Q: What is the target, and where does the binder sit on it?

The target sequence is MERTKRYQKVMNIKELLDTSSLAQVMKKGLFINELNQQIQQLFPSQFMGLYRVANFTEDTLIIEAASAVVRQGFLFRRKELLQNIQILQPEIKQLQFCINPELGGKKTKK

The starting binder is SRADRAMGGVYNFFVEALEALASGELSESKVARLMLDEVRRVAKLGGYSDVYRHWLEREVRAFVAEVAARQ

Here is the predicted structure of the unmutated complex.
Amino acid sequence: MERTKRYQKVMNIKELLDTSSLAQVMKKGLFINELNQQIQQLFPSQFMGLYRVANFTEDTLIIEAASAVVRQGFLFRRKELLQNIQILQPEIKQLQFCINPELGGKKTKK
Amino acid sequence: SRADRAMGGVYNFFVEALEALASGELSESKVARLMLDEVRRVAKLGGYSDVYRHWLEREVRAFVAEVAARQ
């Protein structure tokens, strides 16, 4: 009549969370913020506030620029920027630059 | 970094809220609201994009429902 001896099951929230897709999304957010801080140190200071890391998917780092002029400035230096980023983050194989006008523009109304 | 510390605090807050759900101290809807409010507060403080914040909020709702279903 012996049941298998076992301890009372207690839902271990930390273990469940640590293996969840929620934790993976949280870790991706930390990684994106770290990348964003790193590129602020590598990219020309005249563009400060005019770009950010938007995402990282597979091997491609996606960077939003506030205008076409900013994007073109980054394209001119794409190879140098990628090489510098790869020293810190070798899994990044490509840079893509897209335009998001809202990066530069929501502070003032006139 | 400051962003790392902010997210570490979010992790601890999530664990505490979800433990209250698992023990029956708080309802699923209350825990979801608490965790979503924390996401919104930290996303504003840390400057996370709206795309990322919406993705994180979706994952919070799904995980809270998963914990509730395992009770």
């Amino acid at each position: 009549m012996e049941r298998t001896k076992r301890y009372q099951k207690v839902m271990n929230i930390k273990e469940l969370l640590d293996t969840s897709s929620l934790a993976q999304v949280m870790k991706k957010g930390l990684f994106i913020n770290e990348l964003n801080q790193q590129i602020q140190q590598l990219f020309p200071s005249q563009f400060m506030g005019l770009y950010r890391v938007a995402n990282f998917t597979e091997d491609t780092l996606i960077i939003e620029a506030a205008s076409a002029v900013v994007r073109q400035g980054f394209l001119f230096r794409r190879k140098e920027l990628l090489q510098n980023i790869q020293i810190l983050q070798p899994e990044i194989k490509q840079l893509q630059f897209c335009i998001n006008p809202e990066l530069g523009g929501k502070k003032t109304k006139k | 970094s400051r962003a790392d510390r902010a997210m570490g605090g979010v992790y601890n807050f999530f664990v505490e809220a979800l433990e209250a759900l698992a023990s029956g101290e708080l309802s699923e809807s209350k825990v979801a609201r608490l965790m979503l409010d924390e996401v919104r507060r930290v996303a504003k403080l840390g400057g996370y994009s709206d795309v990322y914040r919406h993705w994180l909020e979706r994952e919070v709702r799904a995980f809270v429902a998963e914990v509730a279903a395992r009770q």

A: The target is a DUF721 domain-containing protein from Pasteurellaceae. Its site is a mostly helical stretch with a hydrophobic face that includes Ile13, Leu17, Leu22, Val25 and Met26. The 71-residue minibinder lays its first and third helices against that face. All structures and outcomes here are computed rather than measured, so real binding may differ.

Q: Is binding predicted to be lost with E19Q?

A: No, it's predicted to be preserved. Binder Gln19, in helix 1, rests against target Ile13 as the glutamate does, suggesting that the charge matters little. The starting design stays.

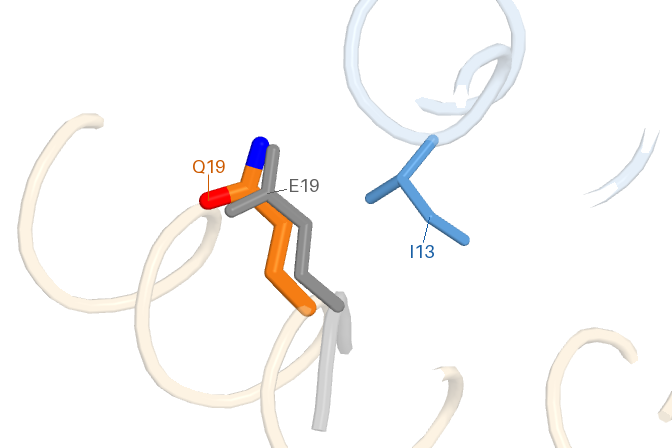
E19Q beside target Ile13, with the old side chain gray, the new one orange and the target residue blue. Each close-up shows one of several predicted models, with close polar atoms joined by dashes; some don't hold up in repeat predictions, and the text doesn't count them.

Q: After M7F, how well does this binder bind?

A: Probably about as well as before, by prediction. Binder Met7, in helix 1, touches target Met26 and Leu30. Phenylalanine trades Leu30 for target Gly29, while binder Val10 loses touch with Met26. Met7 stays.

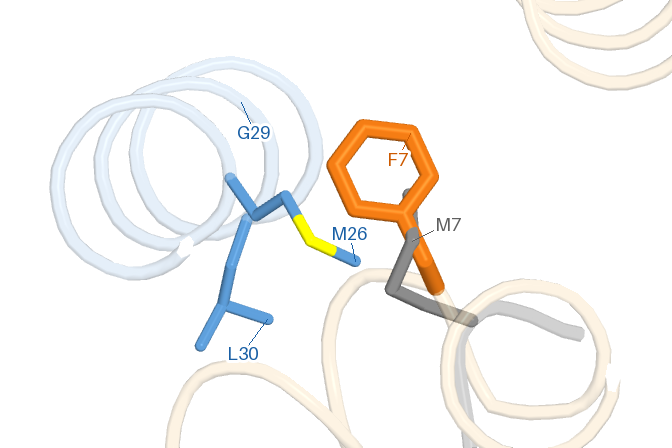
M7F with target Met26, Gly29 and Leu30.

Q: Does M7L raise, lower or preserve predicted binding?

A: It preserves it. The shorter leucine keeps target Leu30 but gives up Met26, so this position appears to tolerate different hydrophobic shapes. The mutation is not kept.

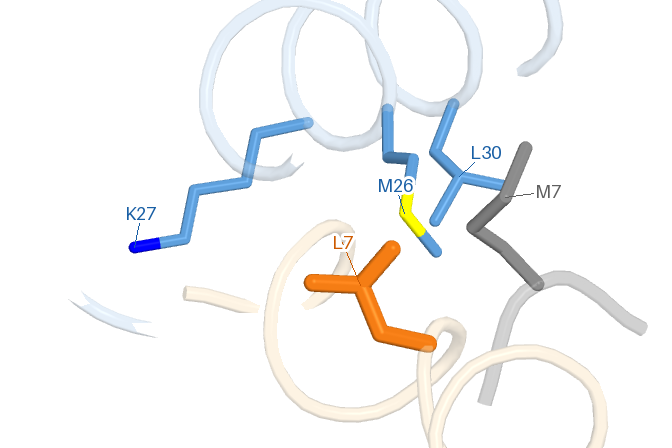
M7L with target Met26, Lys27 and Leu30, the old binder overlaid on the new pose.

Q: Is binding lost with A22K?

A: No, it's expected to hold. Binder Ala22, in helix 1, touches target Met11. Lysine adds a hydrogen bond to that residue's backbone and reaches target Ile13, but the extra contacts bring no clear benefit, and Ala22 stays.

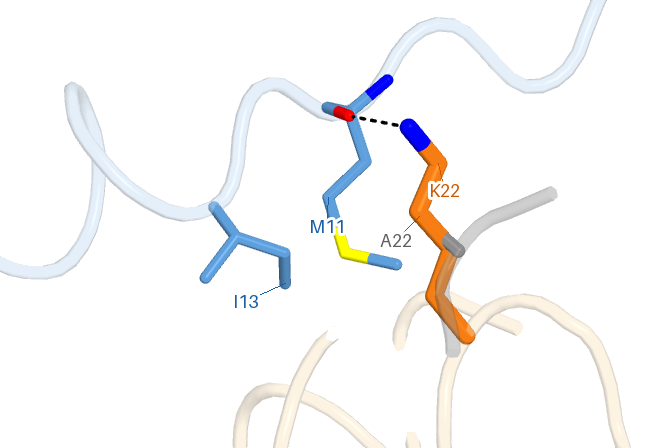
A22K with target Met11 and Ile13.

Q: How well does the W55E mutant bind?

A: It's predicted to bind better than before. Binder Trp55, in helix 3, lies against target Val25 and Lys28. Glutamate keeps the Val25 contact, forms a salt bridge with Lys28 and hydrogen-bonds to target Asn55. A negative charge likely suits these polar neighbors better than a bulky ring. Binder Tyr52 also reaches target Ile32. This becomes the best design so far, on which the next mutant is built.

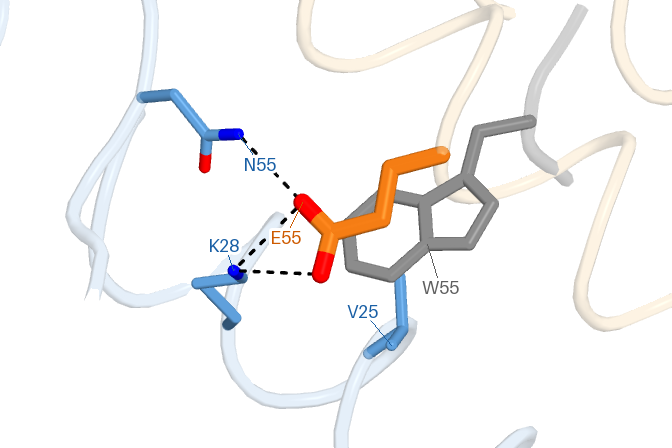
W55E with target Val25, Lys28 and Asn55.

Q: Does F63M raise, lower or preserve binding?

A: It preserves predicted binding. Binder Phe63, in helix 3, sits among target Leu16, Leu17, Ser20 and Leu22. Methionine loses the serine but still covers the leucines, which seems sufficient. Phe63 stays.

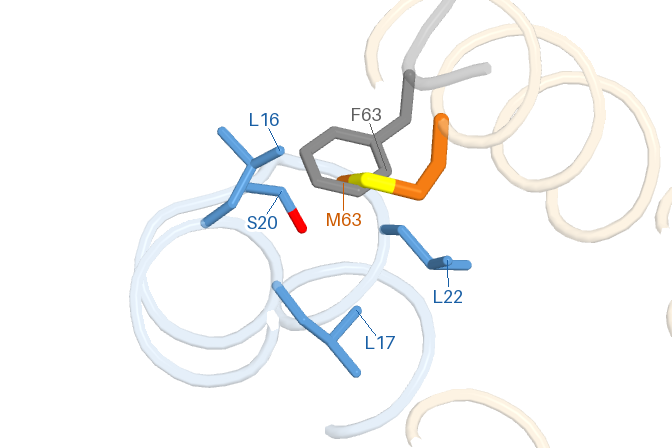
F63M with target Leu16, Leu17, Ser20 and Leu22.

Q: Is binding lost with L18K?

A: Yes, predicted binding declines. Like binder Leu18, in helix 1, lysine touches target Ile13, but its charge probably sits poorly against that nonpolar side chain. Nearby, binder Val15, Glu19 and Ala22 lose their respective contacts with target Lys14, Ile13 and Met11. Leu18 stays.

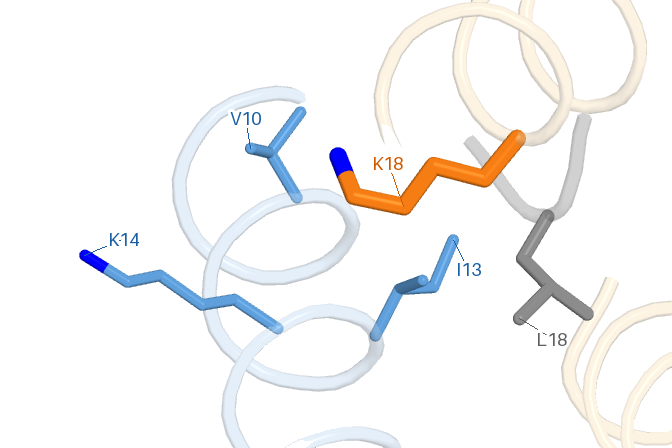
L18K with target Val10, Ile13 and Lys14.

Q: After E55Y, how well is the binder expected to bind?

A: Probably less well than before. Tyrosine still meets target Val25, but the salt bridge to target Lys28 and the hydrogen bond to target Asn55 disappear, as does binder Ser49's bond to the backbone of target Ala54. Both aromatics trail glutamate here, which points to the value of its polar contacts. Glu55 stays.

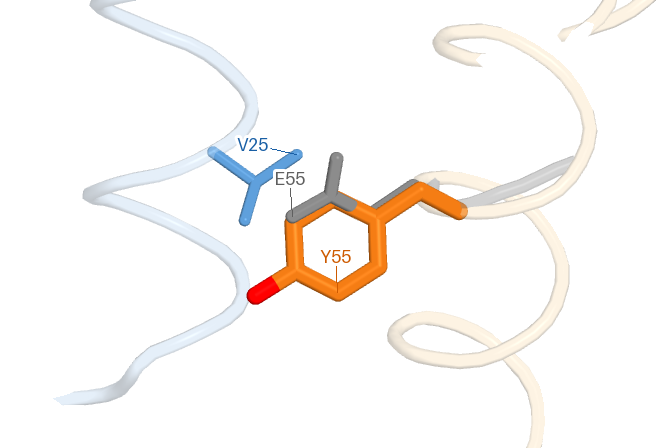
E55Y with target Val25, the old binder overlaid on the new pose.

Q: Does M35Y raise, lower or preserve predicted binding?

A: It lowers it. Binder Met35, in helix 2, only grazes target Leu22, and tyrosine makes no lasting target contact. Binder Phe14 loses Leu22, while binder Ala22 and Arg70 lose target Met11. The larger ring may disturb how the binder's helices fit together. Met35 stays.

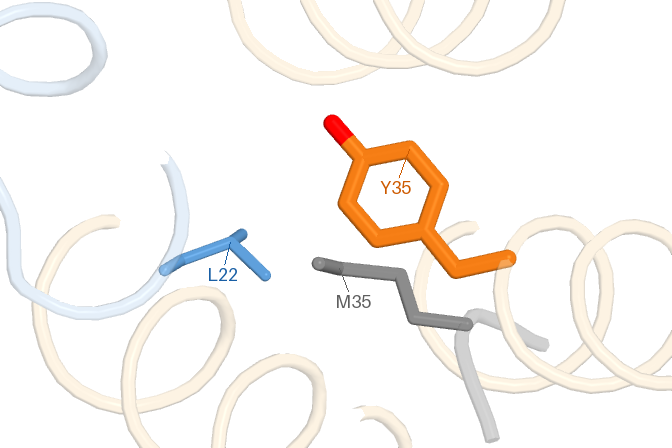
M35Y with target Leu22.

Q: Is binding lost with L18D?

A: Yes, it's expected to decline. Aspartate still touches target Ile13, but binder Phe14 trades target Met26 for Leu17, and binder Val15 and Glu19 again lose their contacts. New contacts near the binder's N-terminus don't compensate. With either charge faring worse, position 18 appears to need a hydrophobic side chain, and leucine stays.

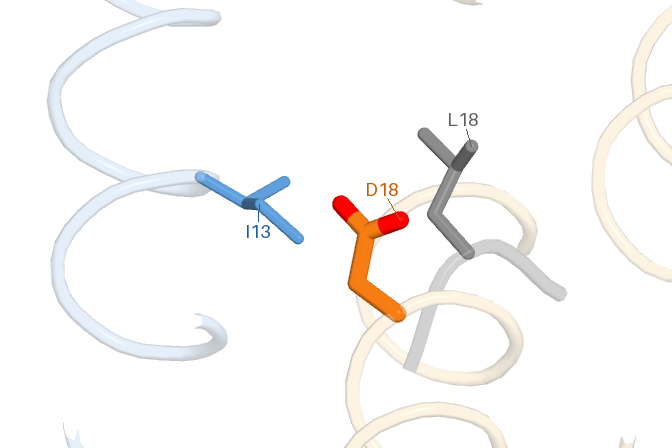
L18D with target Ile13.

Q: How well does the S1H mutant bind?

A: About as well as before, by prediction. Binder Ser1, at the tip of the chain, only brushes target Asn33 and Gln37, and histidine finds no stable partner on the target. The mutation is not kept.

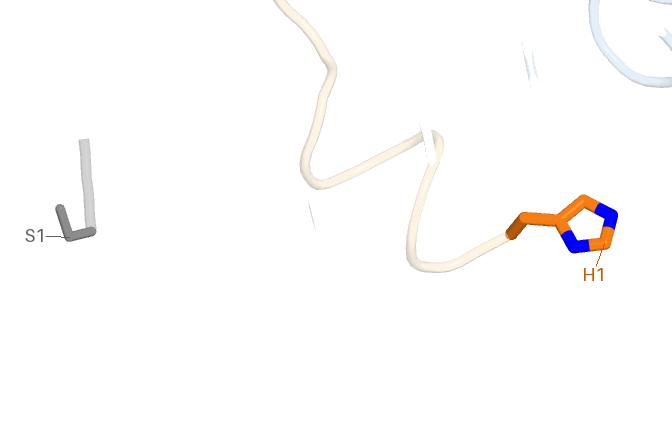
S1H with the old binder overlaid on the new pose and no target residue near enough to draw.

Q: Does Y48F raise, lower or preserve binding?

A: It's predicted to preserve it. Binder Tyr48, in the loop before helix 3, rests on target Gly29 and hydrogen-bonds to its backbone. Phenylalanine lacks the hydroxyl and keeps only the packing, so that bond looks dispensable. Tyr48 stays.

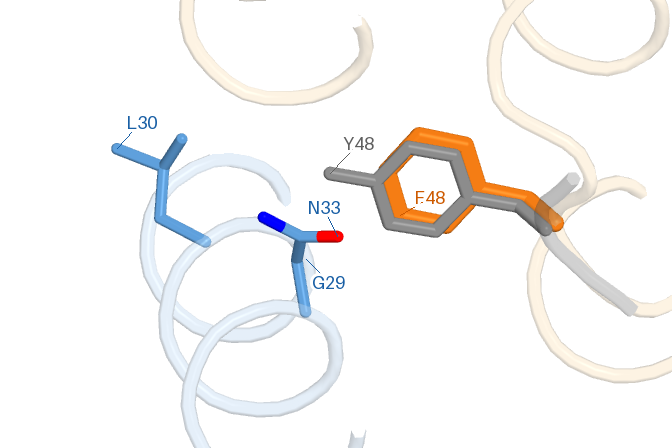
Y48F with target Gly29, Leu30 and Asn33.

Q: Is binding lost with G46L?

A: No, a gain is predicted. Binder Gly46, in helix 2, has no lasting target contact, and leucine only skims target Asn33. Binder Tyr11 loses target Met26, and binder Arg70 loses target Met11, so the contacts don't explain the gain. Leucine might steady the helix, since it favors that shape more than glycine does. G46L joins W55E in the best design so far.

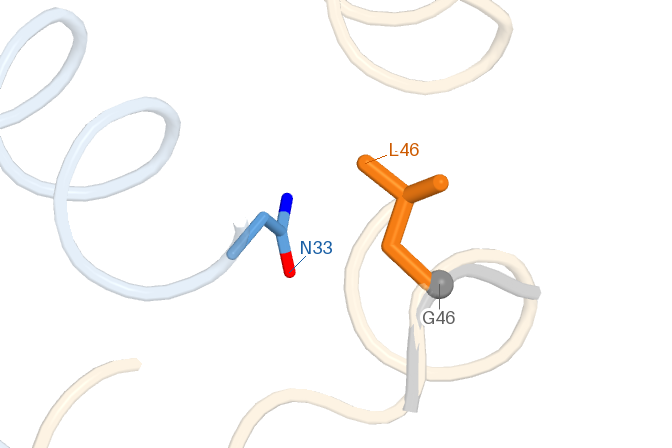
G46L with target Asn33.

Q: After L56E, how well does this binder bind?

A: Far less well than before, according to the prediction. Binder Leu56, in helix 3, presses against target Val25. Glutamate touches both Val25 and target Met26, probably burying a charge against a nonpolar surface. Binder Tyr11 also stops packing against target Asp18, and binder Tyr48 loses a hydrogen bond to target Asn33. Leu56 stays.

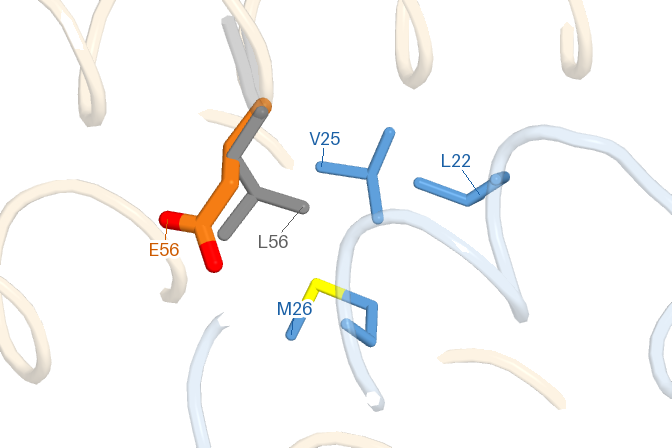
L56E with target Leu22, Val25 and Met26.

Q: Does F63I raise, lower or preserve predicted binding?

A: It preserves it. Isoleucine keeps target Leu17 and Leu22 but gives up Leu16 and Ser20. Binder Glu59 loses its hydrogen bond to target Ser21, and binder Arg70 shifts from target Leu16 to Met11. A ring again seems optional here, though Phe63 stays.

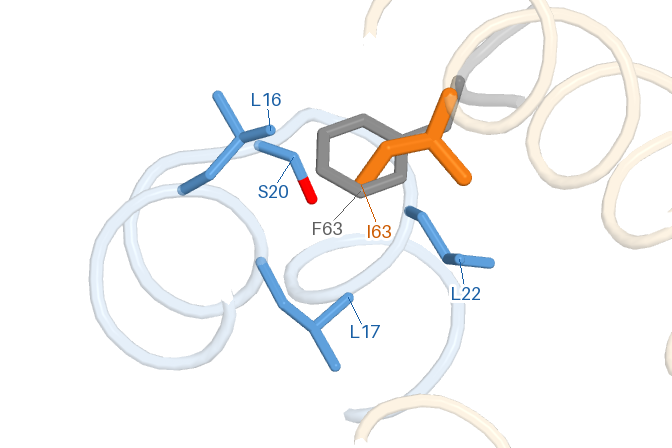
F63I with target Leu16, Leu17, Ser20 and Leu22.

Q: Is binding lost with V10M?

A: No, it's predicted to improve. Binder Val10, in helix 1, touches target Met26, as does the longer methionine, which may fill the space better. Binder Tyr11 regains Met26, and binder Val51 meets target Ala54. Binder Ser49 switches its hydrogen bond from Ala54's backbone to target Glu64, while binder Tyr48 lets go of target Asn33, so the gain may partly reflect a wider adjustment. V10M is carried into the best design so far.

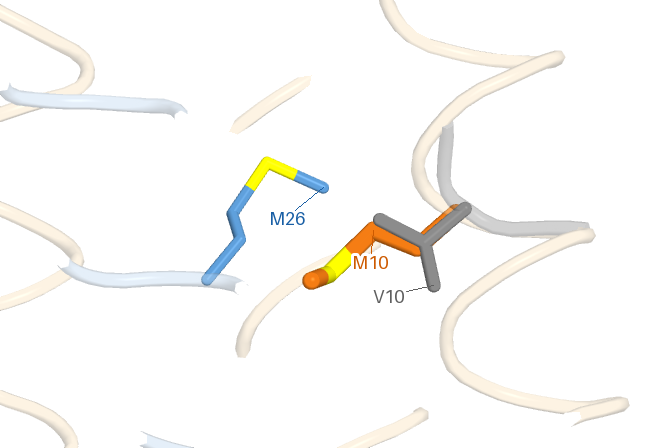
V10M with target Met26.

Q: With Met10 now in the binder, how well does the M7F mutant bind?

A: It's expected to bind about as well as before. This time phenylalanine keeps both target Met26 and Leu30 and adds Gly29, while binder Tyr11 loses Met26. Met7 stays.

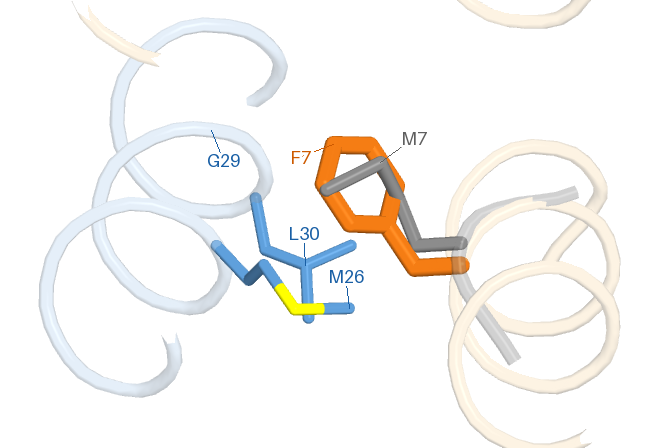
M7F with target Met26, Gly29 and Leu30.

Q: Does V51A raise, lower or preserve binding?

A: It lowers predicted binding. Binder Val51, in helix 3, touches Ala54 on a target strand, and alanine seems too short to reach it. Binder Ser49 returns from target Glu64 to Ala54's backbone, and binder Tyr48 regains target Asn33, reversing much of the shift seen with V10M. Val51 stays.

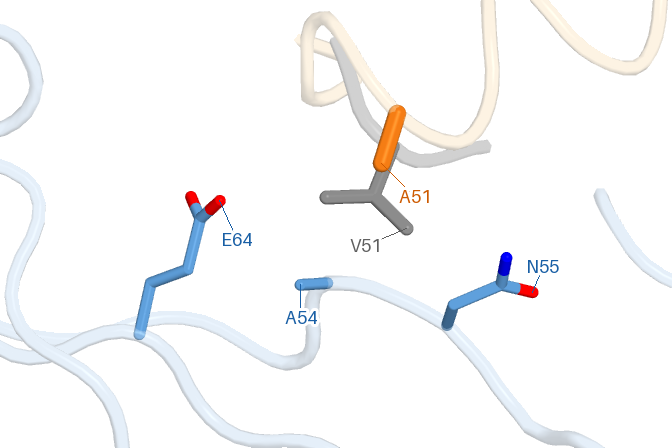
V51A with target Ala54, Asn55 and Glu64.

Q: Which design is best overall?

A: It is V10M+G46L+W55E, which is predicted to bind far better than the start and has a confidently modelled interface.

Its sequence is SRADRAMGGMYNFFVEALEALASGELSESKVARLMLDEVRRVAKLLGYSDVYRHELEREVRAFVAEVAARQ

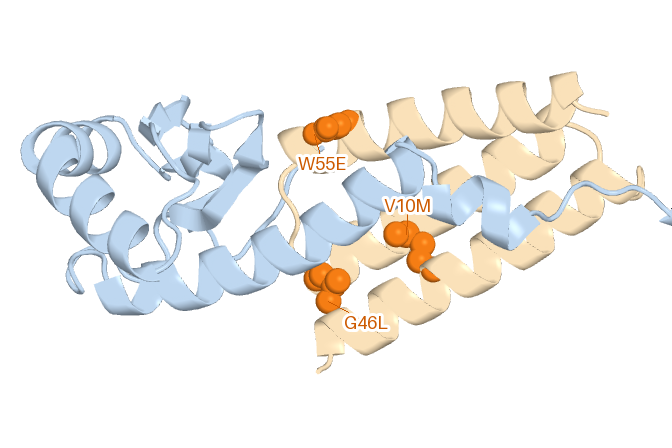
The final complex, with the target pale blue, the binder pale orange and the V10M+G46L+W55E side chains as orange spheres.

Q: What does this target want from a binder?

A: The predictions favor hydrophobic side chains along the target's nonpolar face: binder Leu18 on target Ile13, binder Leu56 on target Val25, and binder Met10 on target Met26. Binder positions 7 and 63 accept several hydrophobic shapes. Toward the target's strands, the predictions favor binder Val51 against target Ala54, and binder Glu55 paired with target Lys28 and Asn55. In the binder's second helix, Met35 and Leu46 are preferred despite little direct contact.

On the binder, they argue against a charge at 18, an aromatic at 55, tyrosine at 35, alanine at 51 and, above all, glutamate at 56. Positions 55 and 56 give the clearest lesson: glutamate is favored where the target offers it polar partners, and strongly disfavored one residue along, where it meets hydrophobic side chains.